# Mutating a minibinder against Immunity protein 53

The target is Immunity protein 53 from Gammaproteobacteria.

Target sequence: MNDDLITQLQNWYKSKCNGLWEHEYGLDISTLDNPGWKVHINGEKGKEELNLTVNNNNDDWLNIITNDIEFKGYGSPQNLNTILNYAIKWLNKPRQKI

Starting binder sequence: GLLLKALAAGVDFSSYSDVRNFINEYVNLAEKVESLEDRLEMLKALRAFLKDKGKNDERVDVMIEQAERDLAKQQ

A model of the two together, with the target as the first chain:
């Protein structure tokens, strides 16, 4: 991974914009009052599923739920970079066979 | 059911720390349940209980979605 996370997300988003896609789909990053982070990407297709649950303690937890078109990442306050790394991994990994 | 009420005993639901600890403890027990149907039932019960207390937890919502998808794959 040669570019930083923000540059990679920016390049991905730019590559998807075509005058129509961005009116229905995109990337959302928001805070939760747990506390924590929520990262949502939709509007892809053919992605390999990447699902993960980590529950170490109240201050270190992570849930990644994906399918072939959607990424949902949730995590404790310290885990934004971790969620974004998984999002990039999912965006870069097309499903080889159906 | 009985597990949920037992863990809720003594929890101060006006305390964010108490509520968060309660949720995490219950979730940890639900994750150990081998039956996906039972785990889903436990998580849905937690969501309903929190709603009755005027609370919600998006992590619990995500875990329910994850369990529902895992259950659908077993068909």
């Amino acid at each position: 991974m040669n570019d930083d996370l923000i540059t990679q997300l920016q390049n991905w988003y730019k590559s998807k914009c075509n005058g129509l896609w961005e009116h229905e789909y995109g990337l959302d990053i928001s805070t939760l009052d747990n506390p924590g982070w929520k990262v949502h990407i939709n509007g892809e297709k053919g992605k390999e599923e990447l699902n993960l649950t980590v529950n170490n303690n109240n201050d270190d937890w992570l849930n990644i739920i994906t399918n072939d078109i959607e990424f949902k990442g949730y995590g404790s306050p310290q885990n934004l970079n971790t969620i974004l790394n998984y999002a990039i991994k999912w965006l870069n990994k097309p499903r080889q066979k159906i | 059911g009985l597990l949920l009420k037992a863990l809720a005993a003594g929890v101060d639901f006006s305390s964010y720390s108490d509520v968060r600890n309660f949720i995490n403890e219950y979730v940890n027990l639900a994750e150990k349940v081998e039956s996906l149907e039972d785990r889903l039932e436990m998580l849905k019960a937690l969501r309903a209980f929190l709603k009755d207390k005027g609370k919600n937890d998006e992590r619990v919502d995500v875990m329910i979605e994850q369990a529902e998808r895992d259950l659908a794959k077993q068909q």

All structures and all shifts in binding described here are computed predictions, untested by experiment.

## 1. R59→F/V62→F

In the binder's fourth helix, R59 hydrogen-bonds to target N55 and N63 and rests against W61, while binder V62 contacts target I65 and Y74. The variant gives a predicted loss against the starting design. No reliable bound arrangement emerges, perhaps because the phenyl rings add bulk without replacing arginine's hydrogen bonds.

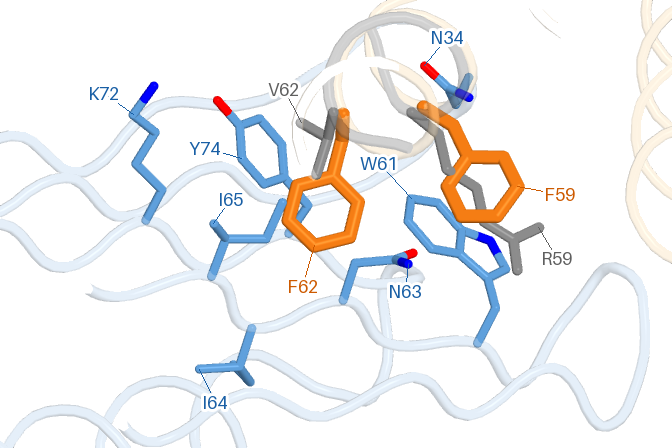
R59→F/V62→F superimposed on the earlier pose near target W61, N63, I65 and Y74, with old side chains gray, new ones orange and target residues blue. These views use one predicted model apiece and draw its polar contacts as dashes; some don't hold up in repeat predictions, and the text doesn't count them.

## 2. A8→D/N24→A

Binder A8, in helix 1, has no lasting target contact; N24, in helix 2, touches and hydrogen-bonds to target N58. Predicted binding is essentially unchanged, and the starting design remains the incumbent. D8 finds no partner, A24 only grazes target N58, and binder R20 loses its salt bridge to target D59. The lost interactions appear dispensable here.

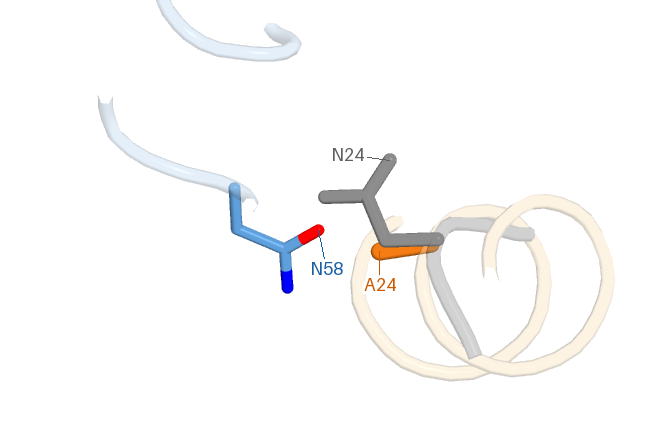
N24→A beside target N58, with the old binder superimposed on the new pose.

## 3. R20→S/R59→F

Binder R20, in helix 2, hydrogen-bonds to the backbone of target N58 and pairs with D59; binder R59 engages target N55, W61 and N63. Replacing both arginines brings a predicted loss. The complex cannot be modelled with confidence, and although R59→F is shared with variant 1, neither variant isolates it.

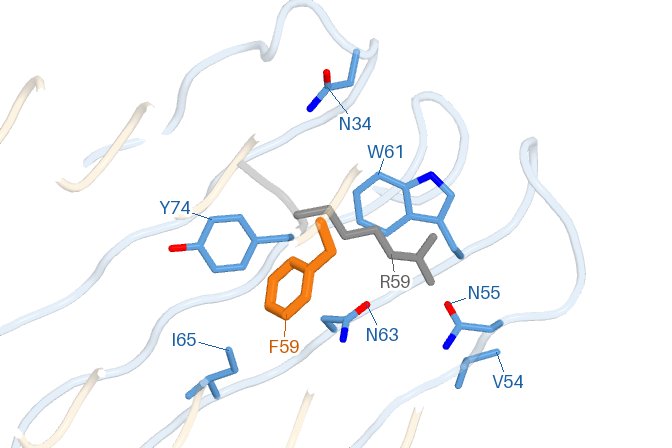
R59→F among target N34, N55, W61 and N63.

## 4. E31→K/D57→K

These mutations reverse the charges of binder E31, which brushes target T53 and N55 from helix 2, and D57, a loop residue hydrogen-bonded to target N34. The result is a predicted loss. With no dependable pose, the cause is uncertain, though lysine's side chain cannot accept a hydrogen bond as aspartate's can.

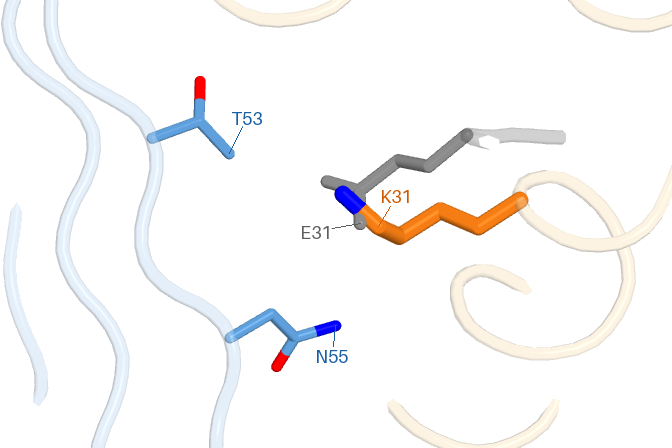
E31→K beside target T53 and N55.

## 5. E58→L/R59→T

Binder E58, in helix 4, lies against target L32 and forms a salt bridge with K38; its neighbor R59 reaches target N55, W61 and N63. A loss is predicted, and the binder's placement is unresolved. Leucine cannot make a salt bridge, and threonine is probably too short to reach arginine's partners.

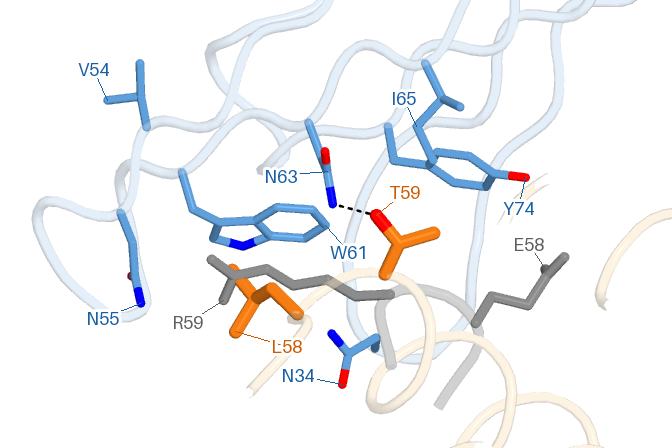
E58→L/R59→T near target N34, N55, W61 and N63.

## 6. R59→Y/V62→F

Aromatic residues replace binder R59, bonded to target N55 and N63, and V62, nestled against target I65 and Y74. This pair also yields a predicted loss, without a trustworthy model of the complex. Tyrosine's hydroxyl apparently cannot stand in for the charged guanidinium group, at least alongside F62.

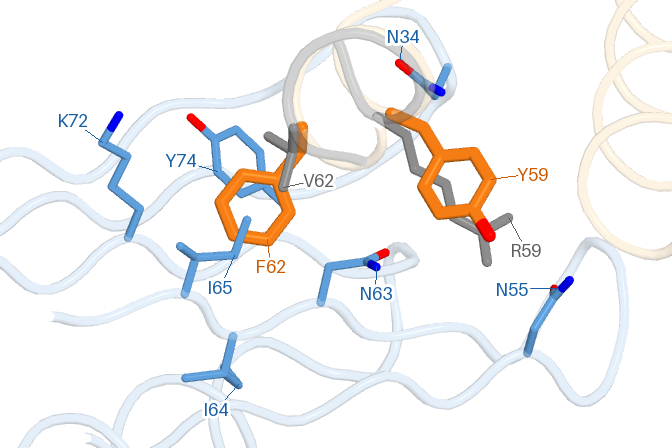
R59→Y/V62→F superimposed on the earlier pose near target N55, N63, I65 and Y74.

## 7. D57→I/R59→H

Binder D57 hydrogen-bonds to target N34, and binder R59 to target N55 and N63. Changing them together leads to a predicted loss. The new contacts cannot be assigned, but a nonpolar isoleucine and a shorter, largely neutral histidine plausibly serve these asparagines poorly.

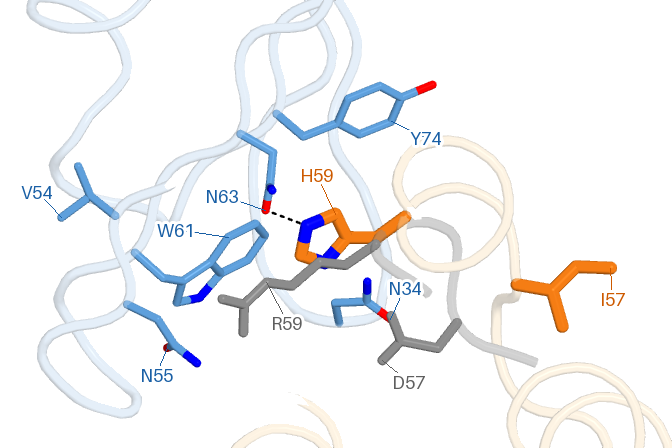
D57→I/R59→H near target N34, N55, W61 and N63.

## 8. E31→Q/V62→I

Binder E31, in faint contact with target T53 and N55, becomes a neutral amide, and V62, on target I65 and Y74, grows by one carbon. The variant shows a predicted gain and becomes the incumbent.

Q31 settles against target N55, while I62 reaches target N63 and K72 as well as I65 and Y74. Elsewhere, binder R20 and N21 give up contacts around target N58 and D59. Closer packing at either mutated site could explain the gain, and isoleucine may fill a space too tight for phenylalanine.

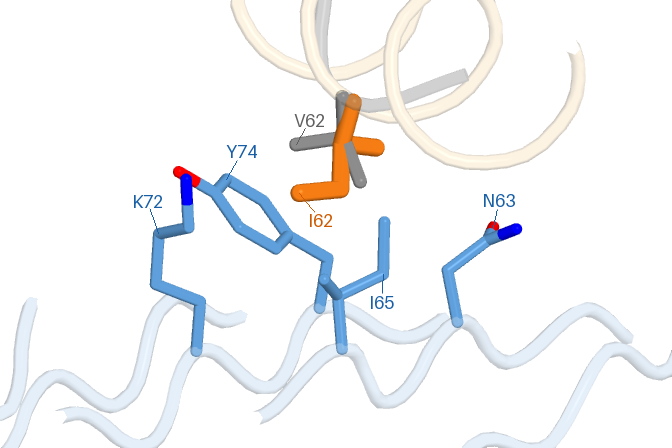
V62→I among target N63, I65, K72 and Y74.

## 9. Q31→K/D57→P

In the incumbent, Q31 leans on target N55 and D57 hydrogen-bonds to target N34. The outcome is a predicted loss. K31 still touches N55, but P57 has no stable partner, and binder E58 loses its salt bridge to target K38. Although other contacts form, the altered loop seems the likelier cause, since proline both removes the carboxylate and constrains the backbone.

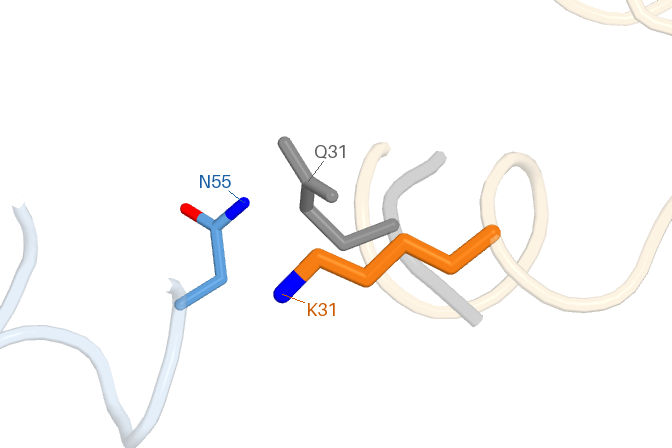
Q31→K beside target N55.

## 10. N24→Q/M63→E

Binder N24 now simply rests against target N58, and binder M63, in helix 4, makes no persistent contact. A predicted gain makes this variant the incumbent.

Q24 hydrogen-bonds to target N55 and lies along N57 and N58, whereas E63 only skims target N63. Binder Y16 and R20 gain hydrogen bonds to the target backbone at N34 and N58, respectively. Glutamine's longer reach is a plausible explanation, though E63 may contribute.

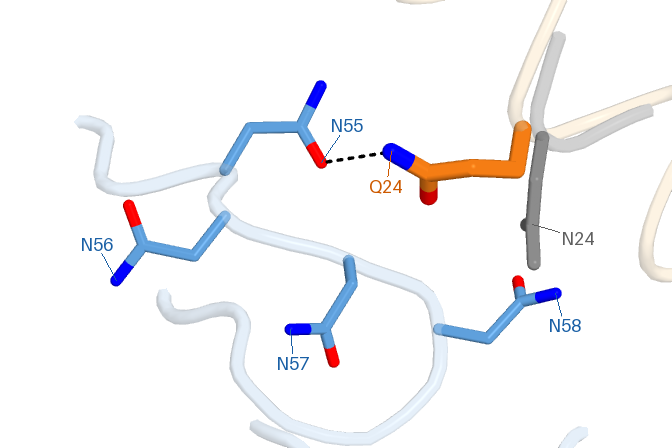
N24→Q near target N55, N57 and N58, with the old binder superimposed on the new pose.

## 11. Q24→E/K73→R

Binder Q24 engages target N55, N57 and N58, while K73, late in helix 4, lightly touches target E49 and N51. The predicted loss is large, and no credible pose remains. Glutamate keeps glutamine's shape but adds charge and cannot donate a side-chain hydrogen bond; this may be the problem, but R73 cannot be excluded.

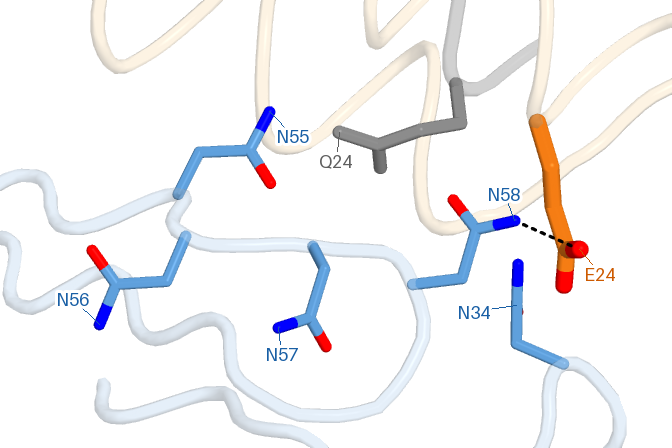
Q24→E near target N34, N55, N57 and N58.

## 12. E58→D/R69→H

Binder E58 contacts target L32 and the backbone of D33. Farther along helix 4, R69 pairs with target E49, touches I65 and hydrogen-bonds to the backbone of T66. Shortening both gives a large predicted gain, and both mutations are carried forward.

D58 fits against target L32 and D33, adding a hydrogen bond from its own backbone to D33 despite their like charges. H69 gives up the salt bridge, keeps the contacts with target I65 and T66, and adds N51. Binder E65 also comes to rest on target Y74. A snug fit seems to matter more here than charge pairing, though each mutation's share is unknown.

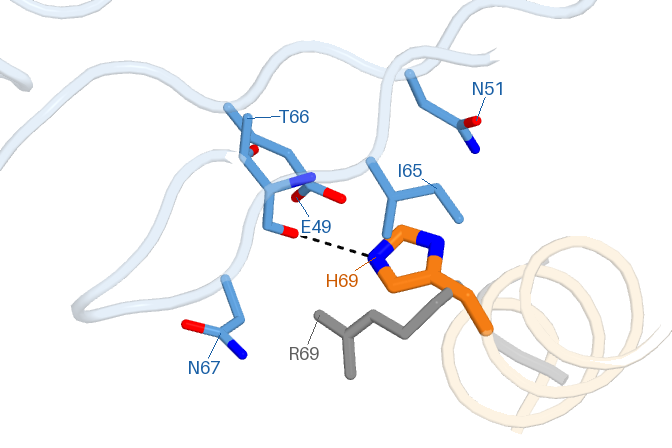
R69→H among target E49, N51, I65 and T66.

## 13. R20→V/N56→L

Binder R20 bonds to the target backbone at N34 and N58 and pairs with D59; binder loop residue N56 hardly meets target D33. There is no appreciable predicted change, so the incumbent stays. V20 retains only packing against target N58, L56 remains marginal, and binder Y16 loses its bond to target N34. Arginine's polar contacts may be worth little, or new packing of binder D57 on target N34 may compensate.

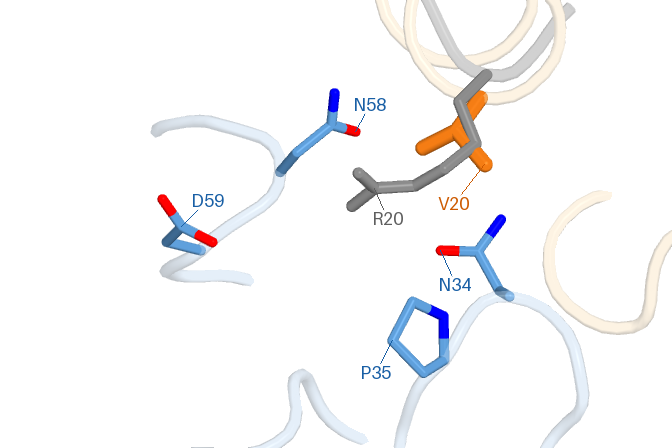
R20→V near target N34, P35, N58 and D59.

## 14. Q24→N/D57→F

Binder Q24, spanning target N55, N57 and N58, reverts to asparagine, and D57, bonded to target N34 near acidic D33, becomes aromatic. A large predicted loss follows. N24 reaches only target N58, F57 holds no steady contact, and binder R20 and D58 each lose a bond to the target backbone. Both shorter reach and a loosened loop probably contribute.

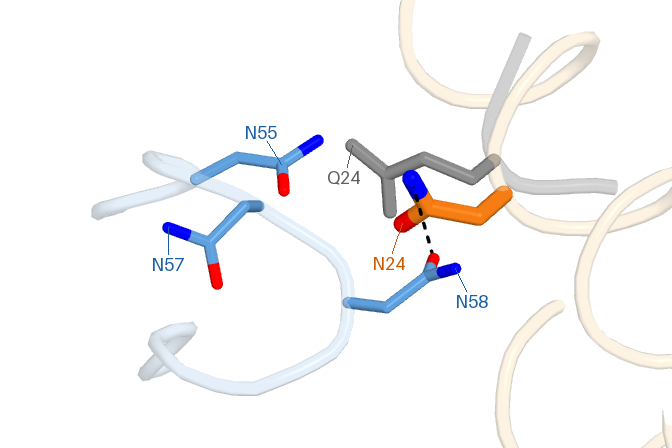
Q24→N beside target N55, N57 and N58.

## 15. D57→H/D58→Y

Binder D57 bonds to target N34, and D58 sits against target L32 and D33; both lie near D33's negative charge. Replacing them produces a large predicted loss. H57 disengages, Y58 merely touches D33, and binder Y16, R20 and R59 lose contacts with target N34. Any relief of repulsion seems outweighed by the lost hydrogen bonds and close fit.

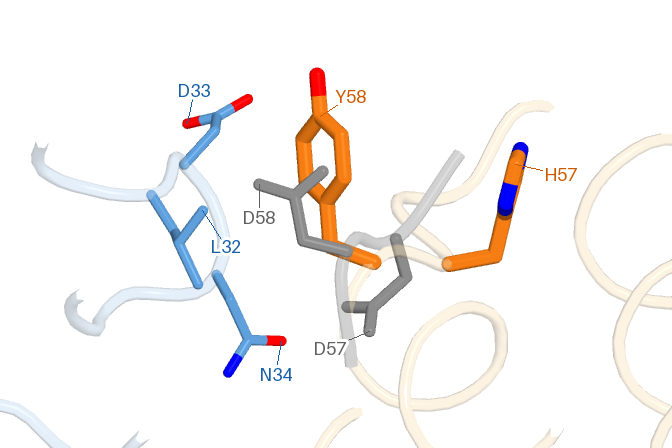
D57→H/D58→Y beside target L32, D33 and N34.

## 16. R20→F/H69→I

Hydrophobic residues replace binder R20, which contacts target N34, N58 and D59, and H69, which contacts target N51, I65 and T66. The prediction is a large loss, with no well-defined complex. Since valine was tolerated at position 20, phenylalanine's bulk or the removal of histidine's polar ring is a likelier cause than the missing arginine.

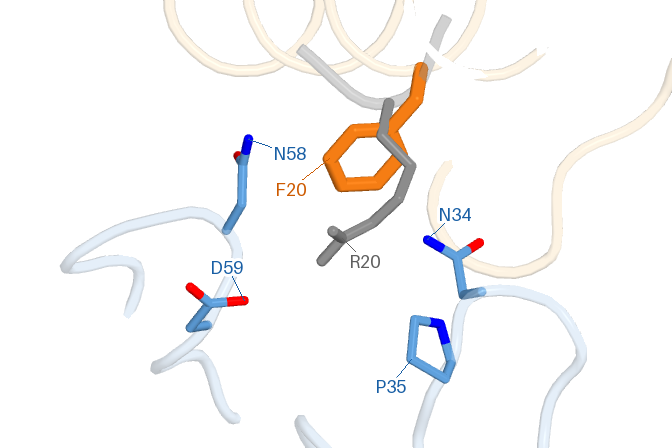
R20→F near target N34, P35, N58 and D59.

## The resulting design and the target's preferences

Variant 12 is the best design overall, with a large predicted gain over the start. It carries N24→Q/E31→Q/E58→D/V62→I/M63→E/R69→H.

Final binder sequence: GLLLKALAAGVDFSSYSDVRNFIQEYVNLAQKVESLEDRLEMLKALRAFLKDKGKNDDRVDIEIEQAEHDLAKQQ

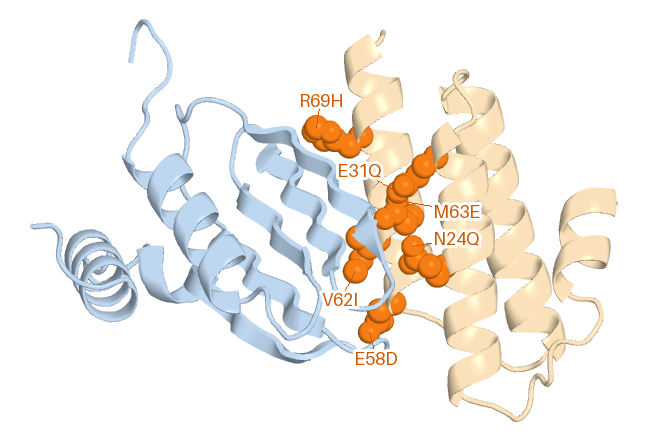
The final complex, with the target pale blue, the binder pale orange and side chains that differ from the start as orange spheres.

The predictions favor a closely fitting, largely polar binder face, although paired mutations leave each position's role an inference. In helix 2, they favor neutral glutamines at 24 and 31, both reaching target N55. At the entrance to helix 4, they favor compact aspartates at 57 and 58 against the target's L32–N34 segment, followed by arginine at 59 to meet target N55 and W61. Farther along, a medium-sized aliphatic residue at 62 suits the surface around target N63 and Y74, and histidine at 69 suits target N51, I65 and T66.

The computed outcomes argue against replacing binder D57 or R59, against aromatic bulk at 20, 58 or 62, and against glutamate at 24 or lysine at 31. Binder positions 8 and 56 appear permissive, and 20 tolerates valine. Salt bridges to target K38 and D59 seem less important to predicted binding than close packing and hydrogen bonds to the target's asparagines and backbone.